Fitting a nanobody to the helical face of a PepSY domain

A surface that mixes charged and greasy side chains asks two things of a binder. It must cover the hydrocarbon, and it must offer partners to any charges it pulls away from water. The target here, a PepSY domain-containing protein from Actinomycetota, presents such a mixture along a helix and its neighboring loops. The binder is a 125-residue nanobody. All structures and binding effects below are computed, and none has been tested by experiment.

The target sequence: MEVSKKRASQLVGLSERASELCAEINGWGYRVVQRDGEDFAVTMDYRSNRINVKIKDDEVTEVTVG

The starting nanobody: QVQLVESGGGSVQAGGSLRLSCAASGNILSMEYLGWFRQGPGKEREGVASILISERVAYYTDSVKGRFTISQDNAKNTIYLQMNSLKPEDTAMYFCAGEEPRPRGPYSGIQWDYWGRGTQVTVSS

Modelled complex:
Amino acid sequence: MEVSKKRASQLVGLSERASELCAEINGWGYRVVQRDGEDFAVTMDYRSNRINVKIKDDEVTEVTVG
Amino acid sequence: QVQLVESGGGSVQAGGSLRLSCAASGNILSMEYLGWFRQGPGKEREGVASILISERVAYYTDSVKGRFTISQDNAKNTIYLQMNSLKPEDTAMYFCAGEEPRPRGPYSGIQWDYWGRGTQVTVSS
Repeated sequence: MEVSKKRASQLVGLSERASELCAEINGWGYRVVQRDGEDFAVTMDYRSNRINVKIKDDEVTEVTVG
Repeated sequence: QVQLVESGGGSVQAGGSLRLSCAASGNILSMEYLGWFRQGPGKEREGVASILISERVAYYTDSVKGRFTISQDNAKNTIYLQMNSLKPEDTAMYFCAGEEPRPRGPYSGIQWDYWGRGTQVTVSS
């Protein structure tokens, strides 16, 4: 199932824990690609049902689909 | 170490309501997440509703939004699932599940380490 970009963008501002719970119930894949400035190694694949989040101070600052 | 016990299941006609309870053996505030899952005949288990205990923030799968409400009663160490406007497709074994706080790693994922035995909900047309 494809992630709605509009719905996914609504995660901006949520705590990391809250954003993860929201993604889980929607059946979306969830991964953190950056936390507090630290980039994580991630796969180079694309998945239309996965969100990638950046976290700063326990807050989602950016969400992308892929 | 935490035991979760569901109750409140039963048979009901379409359009009816049921309220499920999930009682925890310990302090519910020691949990990070609690939630309801269900498994229908011949189907994989799916999430229904979940709550972040510390923030009291709830999330629902699309098929139940507007009909089901999860709530938490800290004094009774219990969460509830109020199910209204029930449909035959809601027929399933309903499970309570939980996750304790754990350190964050490079990748996050909810593991749902604790599970109840389930309570059956049957909705007839």

Numbering runs sequentially along each chain, without an antibody scheme. Every change is to the binder, and each variant is built on and compared with the best design so far, the incumbent.

The binder is first changed by P106->F, Y107->S and I110->V, all in CDR3. What follows is a predicted loss of binding strength. In the incumbent, P106 rests on target F40, Y107 hydrogen-bonds to the backbone of target A41, and I110 lies against target E20, L21 and E24. The variant has no reliable pose, so the responsible change is unknown.

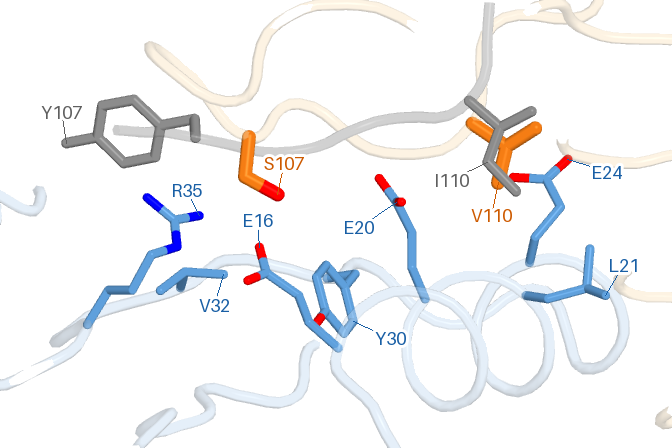
I110->V and Y107->S near target E20, L21, E24 and V32, with old side chains in gray, new ones in orange and the target in blue. Dashes in these pictures mark polar contacts in a single prediction; a bond that most other predictions lack is treated as absent in the text.

In complex with the target, Y107->P alone is modeled as affinity-reducing. Proline cannot reproduce the tyrosine's hydrogen bond to target A41 and has less reach toward target V42. It also restricts the backbone, which may not suit this version of the loop, though the pose is too uncertain to tell.

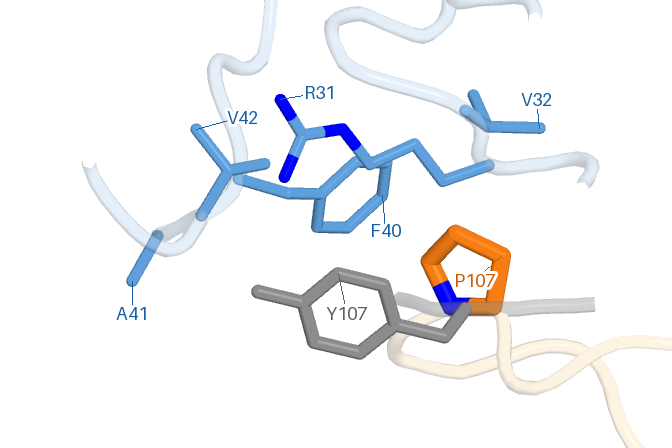
Y107->P beside target F40, A41 and V42.

The L52->V variant is predicted to bind about as well as the incumbent. This CDR2 side chain keeps touching target R17 and trades target A18 for L21, while the salt bridge to R17 passes from binder E32 to E55. The exchanges appear to cancel, and the starting design stays.

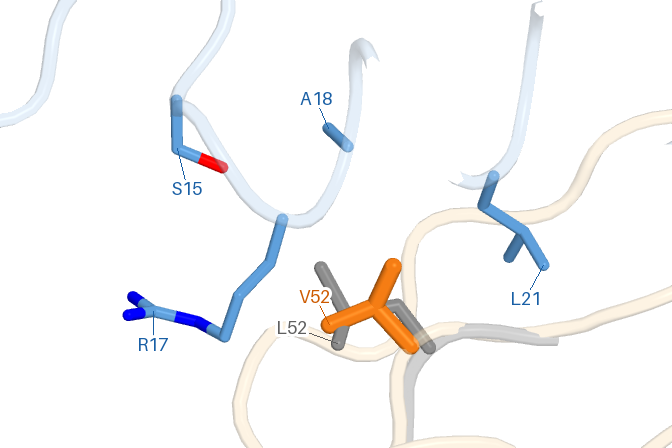
L52->V among target R17, A18 and L21.

Relative to the incumbent, L52->T, R104->N and P106->Y greatly weaken the predicted association. No dependable pose emerges. Asparagine cannot form the salt bridge that binder R104 makes with target E20, and threonine puts a hydroxyl where leucine met target R17 and A18. Either could contribute, as could the bulkier residue at 106.

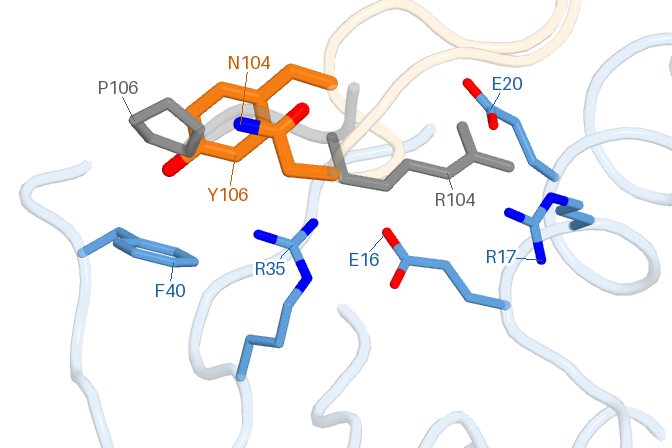
P106->Y and R104->N, overlaid on the earlier pose near target R17, E20 and F40.

Next come Y33->L in CDR1 with S50->I and Y59->D in CDR2, and the expected result is impaired binding. All three original residues touch target L21, and Y33 also hydrogen-bonds to the backbone of target R17. Leucine has no hydroxyl for that bond, and aspartate brings charge to a greasy patch. Without a trustworthy pose, these remain inferences.

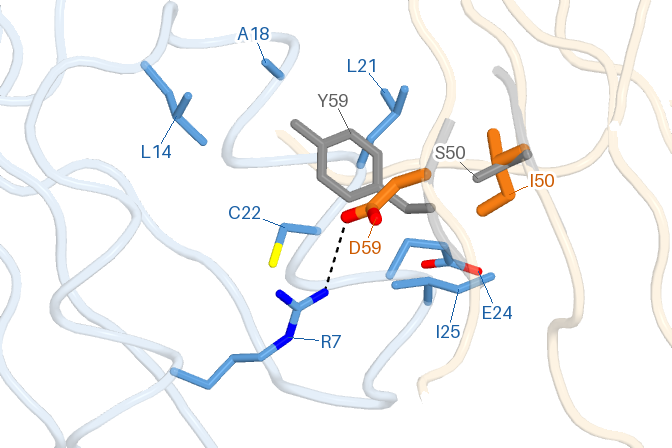
Y59->D and S50->I near target L21, C22 and I25.

The combination of Y33->W, I110->T and W112->L is computed to reduce affinity sharply. Binder W112, in CDR3, both covers target L21 and hydrogen-bonds to target E24, and leucine can supply only the packing. The other changes also disturb residues around L21, and the model cannot place the variant with confidence.

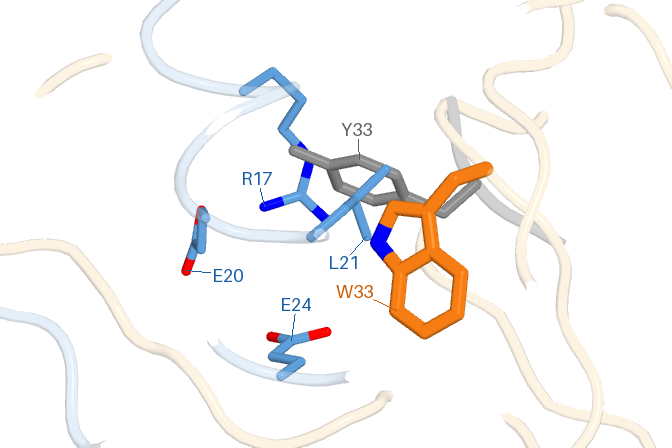
Y33->W facing target R17, E20, L21 and E24.

The variant with Y33->K, R104->H and I110->V is a far weaker predicted binder than the incumbent. Its placement is unresolved. Lysine would bring positive charge toward target R17, while histidine, shorter and mostly neutral, is a poor substitute in the arginine's salt bridge to target E20.

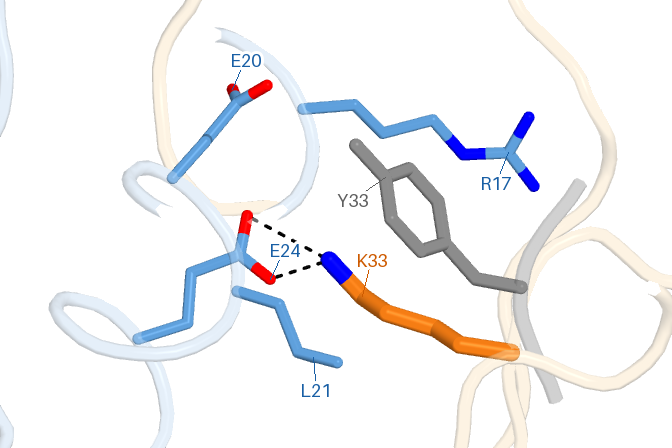
Y33->K near target R17, E20 and L21.

Compared with the incumbent, Y59->K leaves the modeled association essentially unchanged, and it is not kept. Lysine packs on target L21, C22 and I25 just as tyrosine did, although binder W112 slips off L21. Its hydrocarbon stem presumably does the work, suggesting that this position does not need a ring.

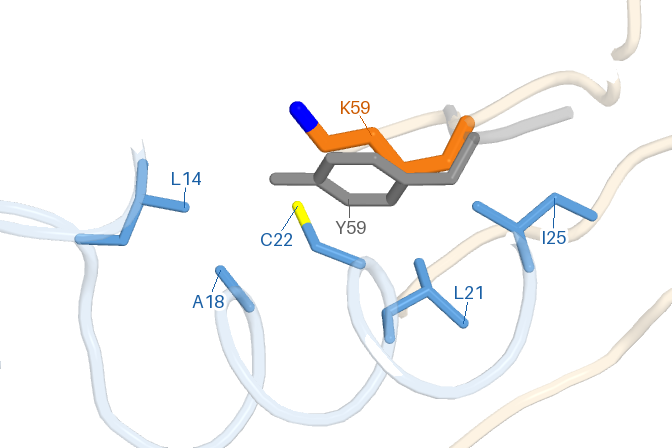
Y59->K against target L21, C22 and I25.

The binder is then changed by L52->V, Y59->I and G105->D. A large predicted enhancement follows, and this becomes the incumbent. V52 still touches target R17 and A18. I59 retains target L21 and C22, while I25 is now met by binder S50 and framework residue T61. In CDR3, D105 has no steady target contact, and the backbone hydrogen bonds from binder 105 to target R35 and binder G109 to target E20 are gone.

Smaller branched side chains may let the binder settle differently against the helix. But L52->V was neutral alone, the other changes were not isolated, and the contacts do not account for so large a gain.

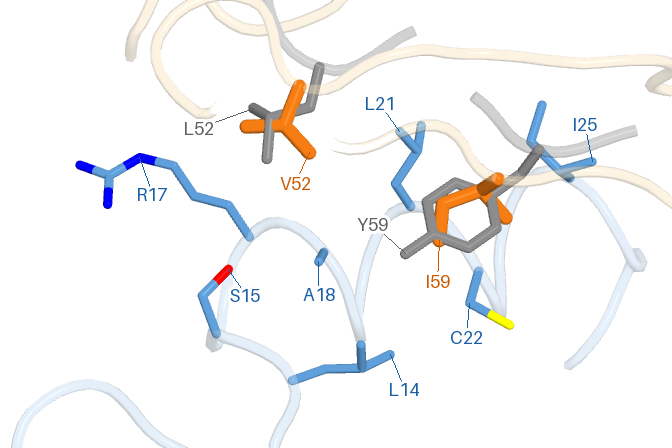
Y59->I and L52->V along target R17, A18, L21, C22 and I25.

For this new complex, Y107->F, G109->R and W112->I are predicted to be strongly affinity-reducing. The first and third remove the groups that can hydrogen-bond to target A41 and E24. Arginine might seem a natural partner for nearby target E20, but it replaces a glycine where space may be tight. No credible pose is available to separate these possibilities.

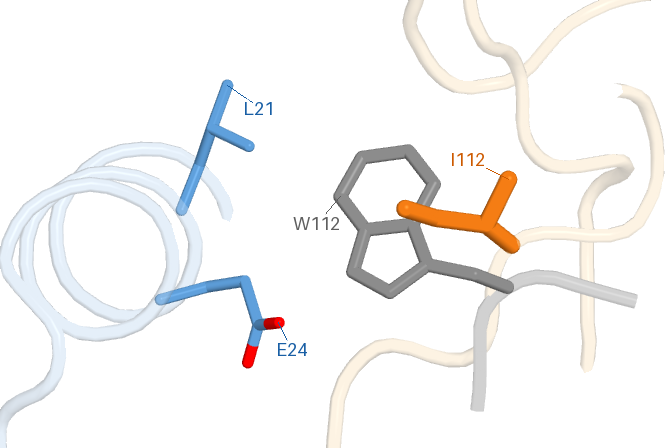
W112->I next to target L21 and E24.

The Y33->A, V57->L and G109->P variant is expected to bind much more weakly than the incumbent. Binder V57 and G109 only graze the target, whereas Y33 packs on target R17 and L21 and now hydrogen-bonds to E20 as well as the R17 backbone. Alanine would give up the ring and its hydroxyl, although proline could also distort CDR3. The pose is again uncertain.

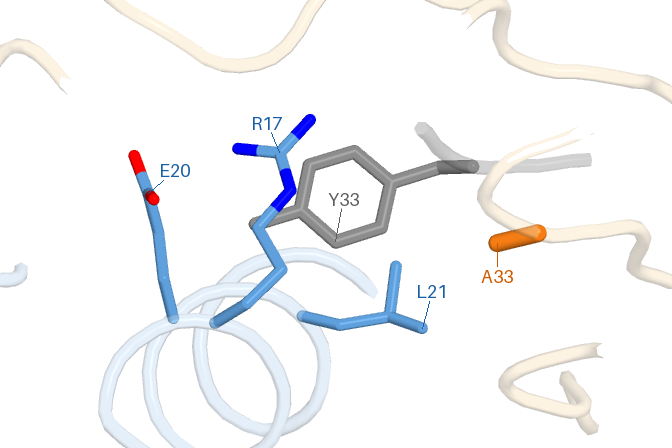
Y33->A opposite target R17, E20 and L21.

Relative to the incumbent, S50->Y, I59->P and R104->K markedly weaken the computed association, leaving no convincing pose. Tyrosine may crowd target L21 and I25, and proline may disrupt the backbone of CDR2. Lysine keeps the charge that binder R104 now offers target E16, but lacks arginine's broad hydrogen-bonding end.

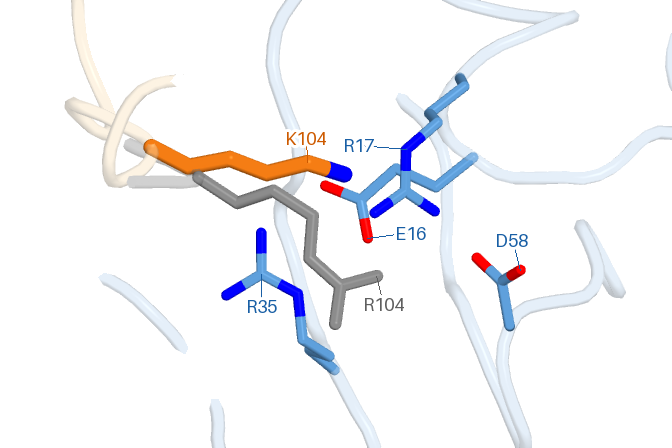
R104->K, overlaid on the earlier pose near target E16, R17 and R35.

The binder is changed by S50->M alone, and predicted binding improves. Serine already touched target L21 and I25, and methionine keeps both while reaching E24. Binder I59 gains contact with I25, though I110 leaves L21. A flexible nonpolar chain plausibly fills this space better than a small hydroxyl does. M50 is carried forward.

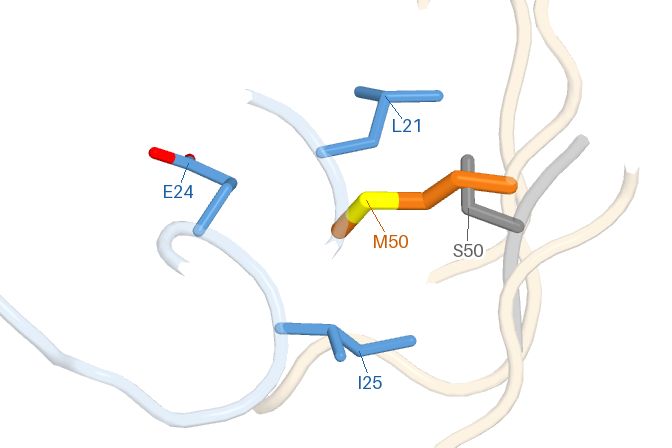
S50->M against target L21, E24 and I25.

In the modeled complex, E32->D, Y33->F and V57->A together cause a large drop in affinity. D32, in CDR1, keeps the salt bridge to target R17 but no longer packs against it. F33 still covers target R17 and L21, yet loses contact with E20 and the hydrogen bond to the R17 backbone. A57 remains marginal. The missing tyrosine hydroxyl is an appealing explanation, but its effect is not isolated.

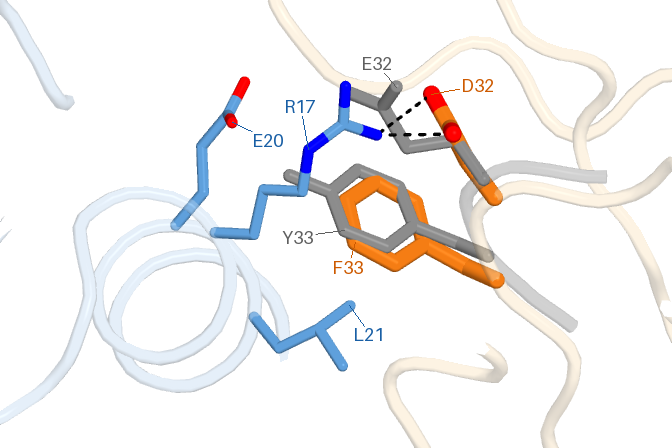
Y33->F and E32->D around target R17, E20 and L21.

The Y107->P variant, made on the current background, is a stronger predicted binder than the incumbent and replaces it. Proline gives up the hydrogen bond to target A41 and packs on target V32, taking that contact over from binder P106. Binder R104 gains packing on target R17 and a backbone hydrogen bond to target R35.

This same change hurt the starting design. The binder has since changed at 50, 52, 59 and 105, so proline's rigidity may help only when its surroundings support the right loop shape. An outcome belongs to a change and its background together.

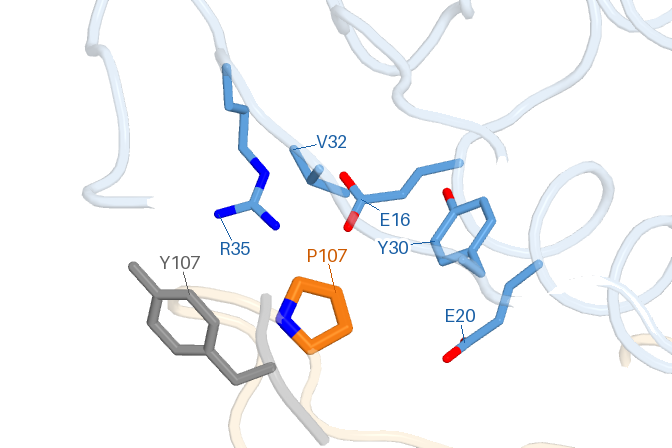
Y107->P near target Y30, V32 and R35, with the old binder overlaid on the new pose.

Against that incumbent, M50->R, R104->K and P106->F severely weaken the predicted association. Arginine puts charge where methionine covered target L21 and I25, lysine may not bridge both target E16 and E20 as R104 does, and phenylalanine adds bulk beside target F40. With no secure pose, the cost cannot be divided among them.

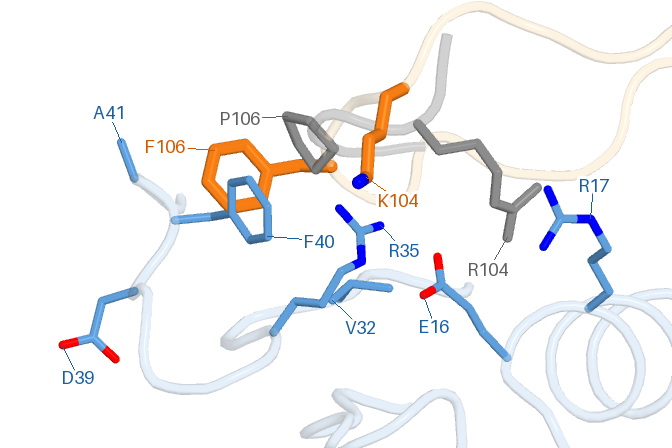
R104->K and P106->F, overlaid on the earlier pose near target E16, R17, R35 and F40.

The best design overall carries S50->M, L52->V, Y59->I, G105->D and Y107->P. It has a confidently modeled interface and is predicted to bind far better than the start.

Its sequence: QVQLVESGGGSVQAGGSLRLSCAASGNILSMEYLGWFRQGPGKEREGVAMIVISERVAIYTDSVKGRFTISQDNAKNTIYLQMNSLKPEDTAMYFCAGEEPRPRDPPSGIQWDYWGRGTQVTVSS

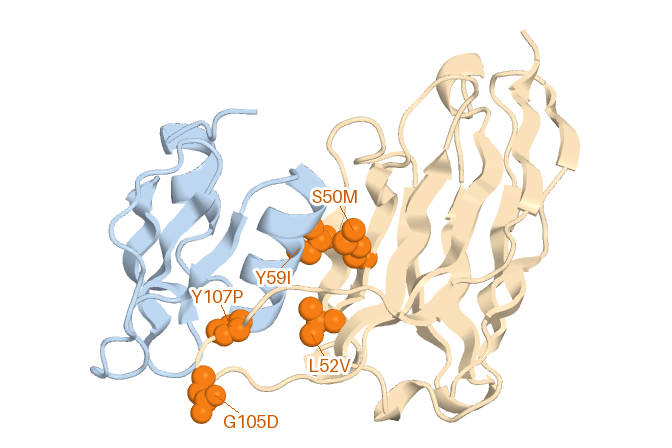
The final complex, with the target in pale blue, the binder in pale orange and side chains that differ from the start as orange spheres.

The predictions favor a binder that covers target A18, L21, C22 and I25 with moderately sized nonpolar side chains: methionine at 50, valine at 52 and isoleucine at 59. Around that patch, they favor residues that both pack and make polar contacts. Binder Y33 serves target R17 and E20, W112 serves L21 and E24, E32 pairs with R17, and R104 with E16 and E20. Binder I110 packs on target E20 and E24, and at the edges, binder E55 meets target S15 and D62 meets R7. With D105 and the other retained changes in place, prolines at 106 and 107 suit target F40 and V32.

The models argue against replacing Y33, R104 or W112, and against an aromatic at 106 or a tyrosine or arginine at 50. Those warnings all come from variants with several changes, so they apply most firmly to the combinations tried.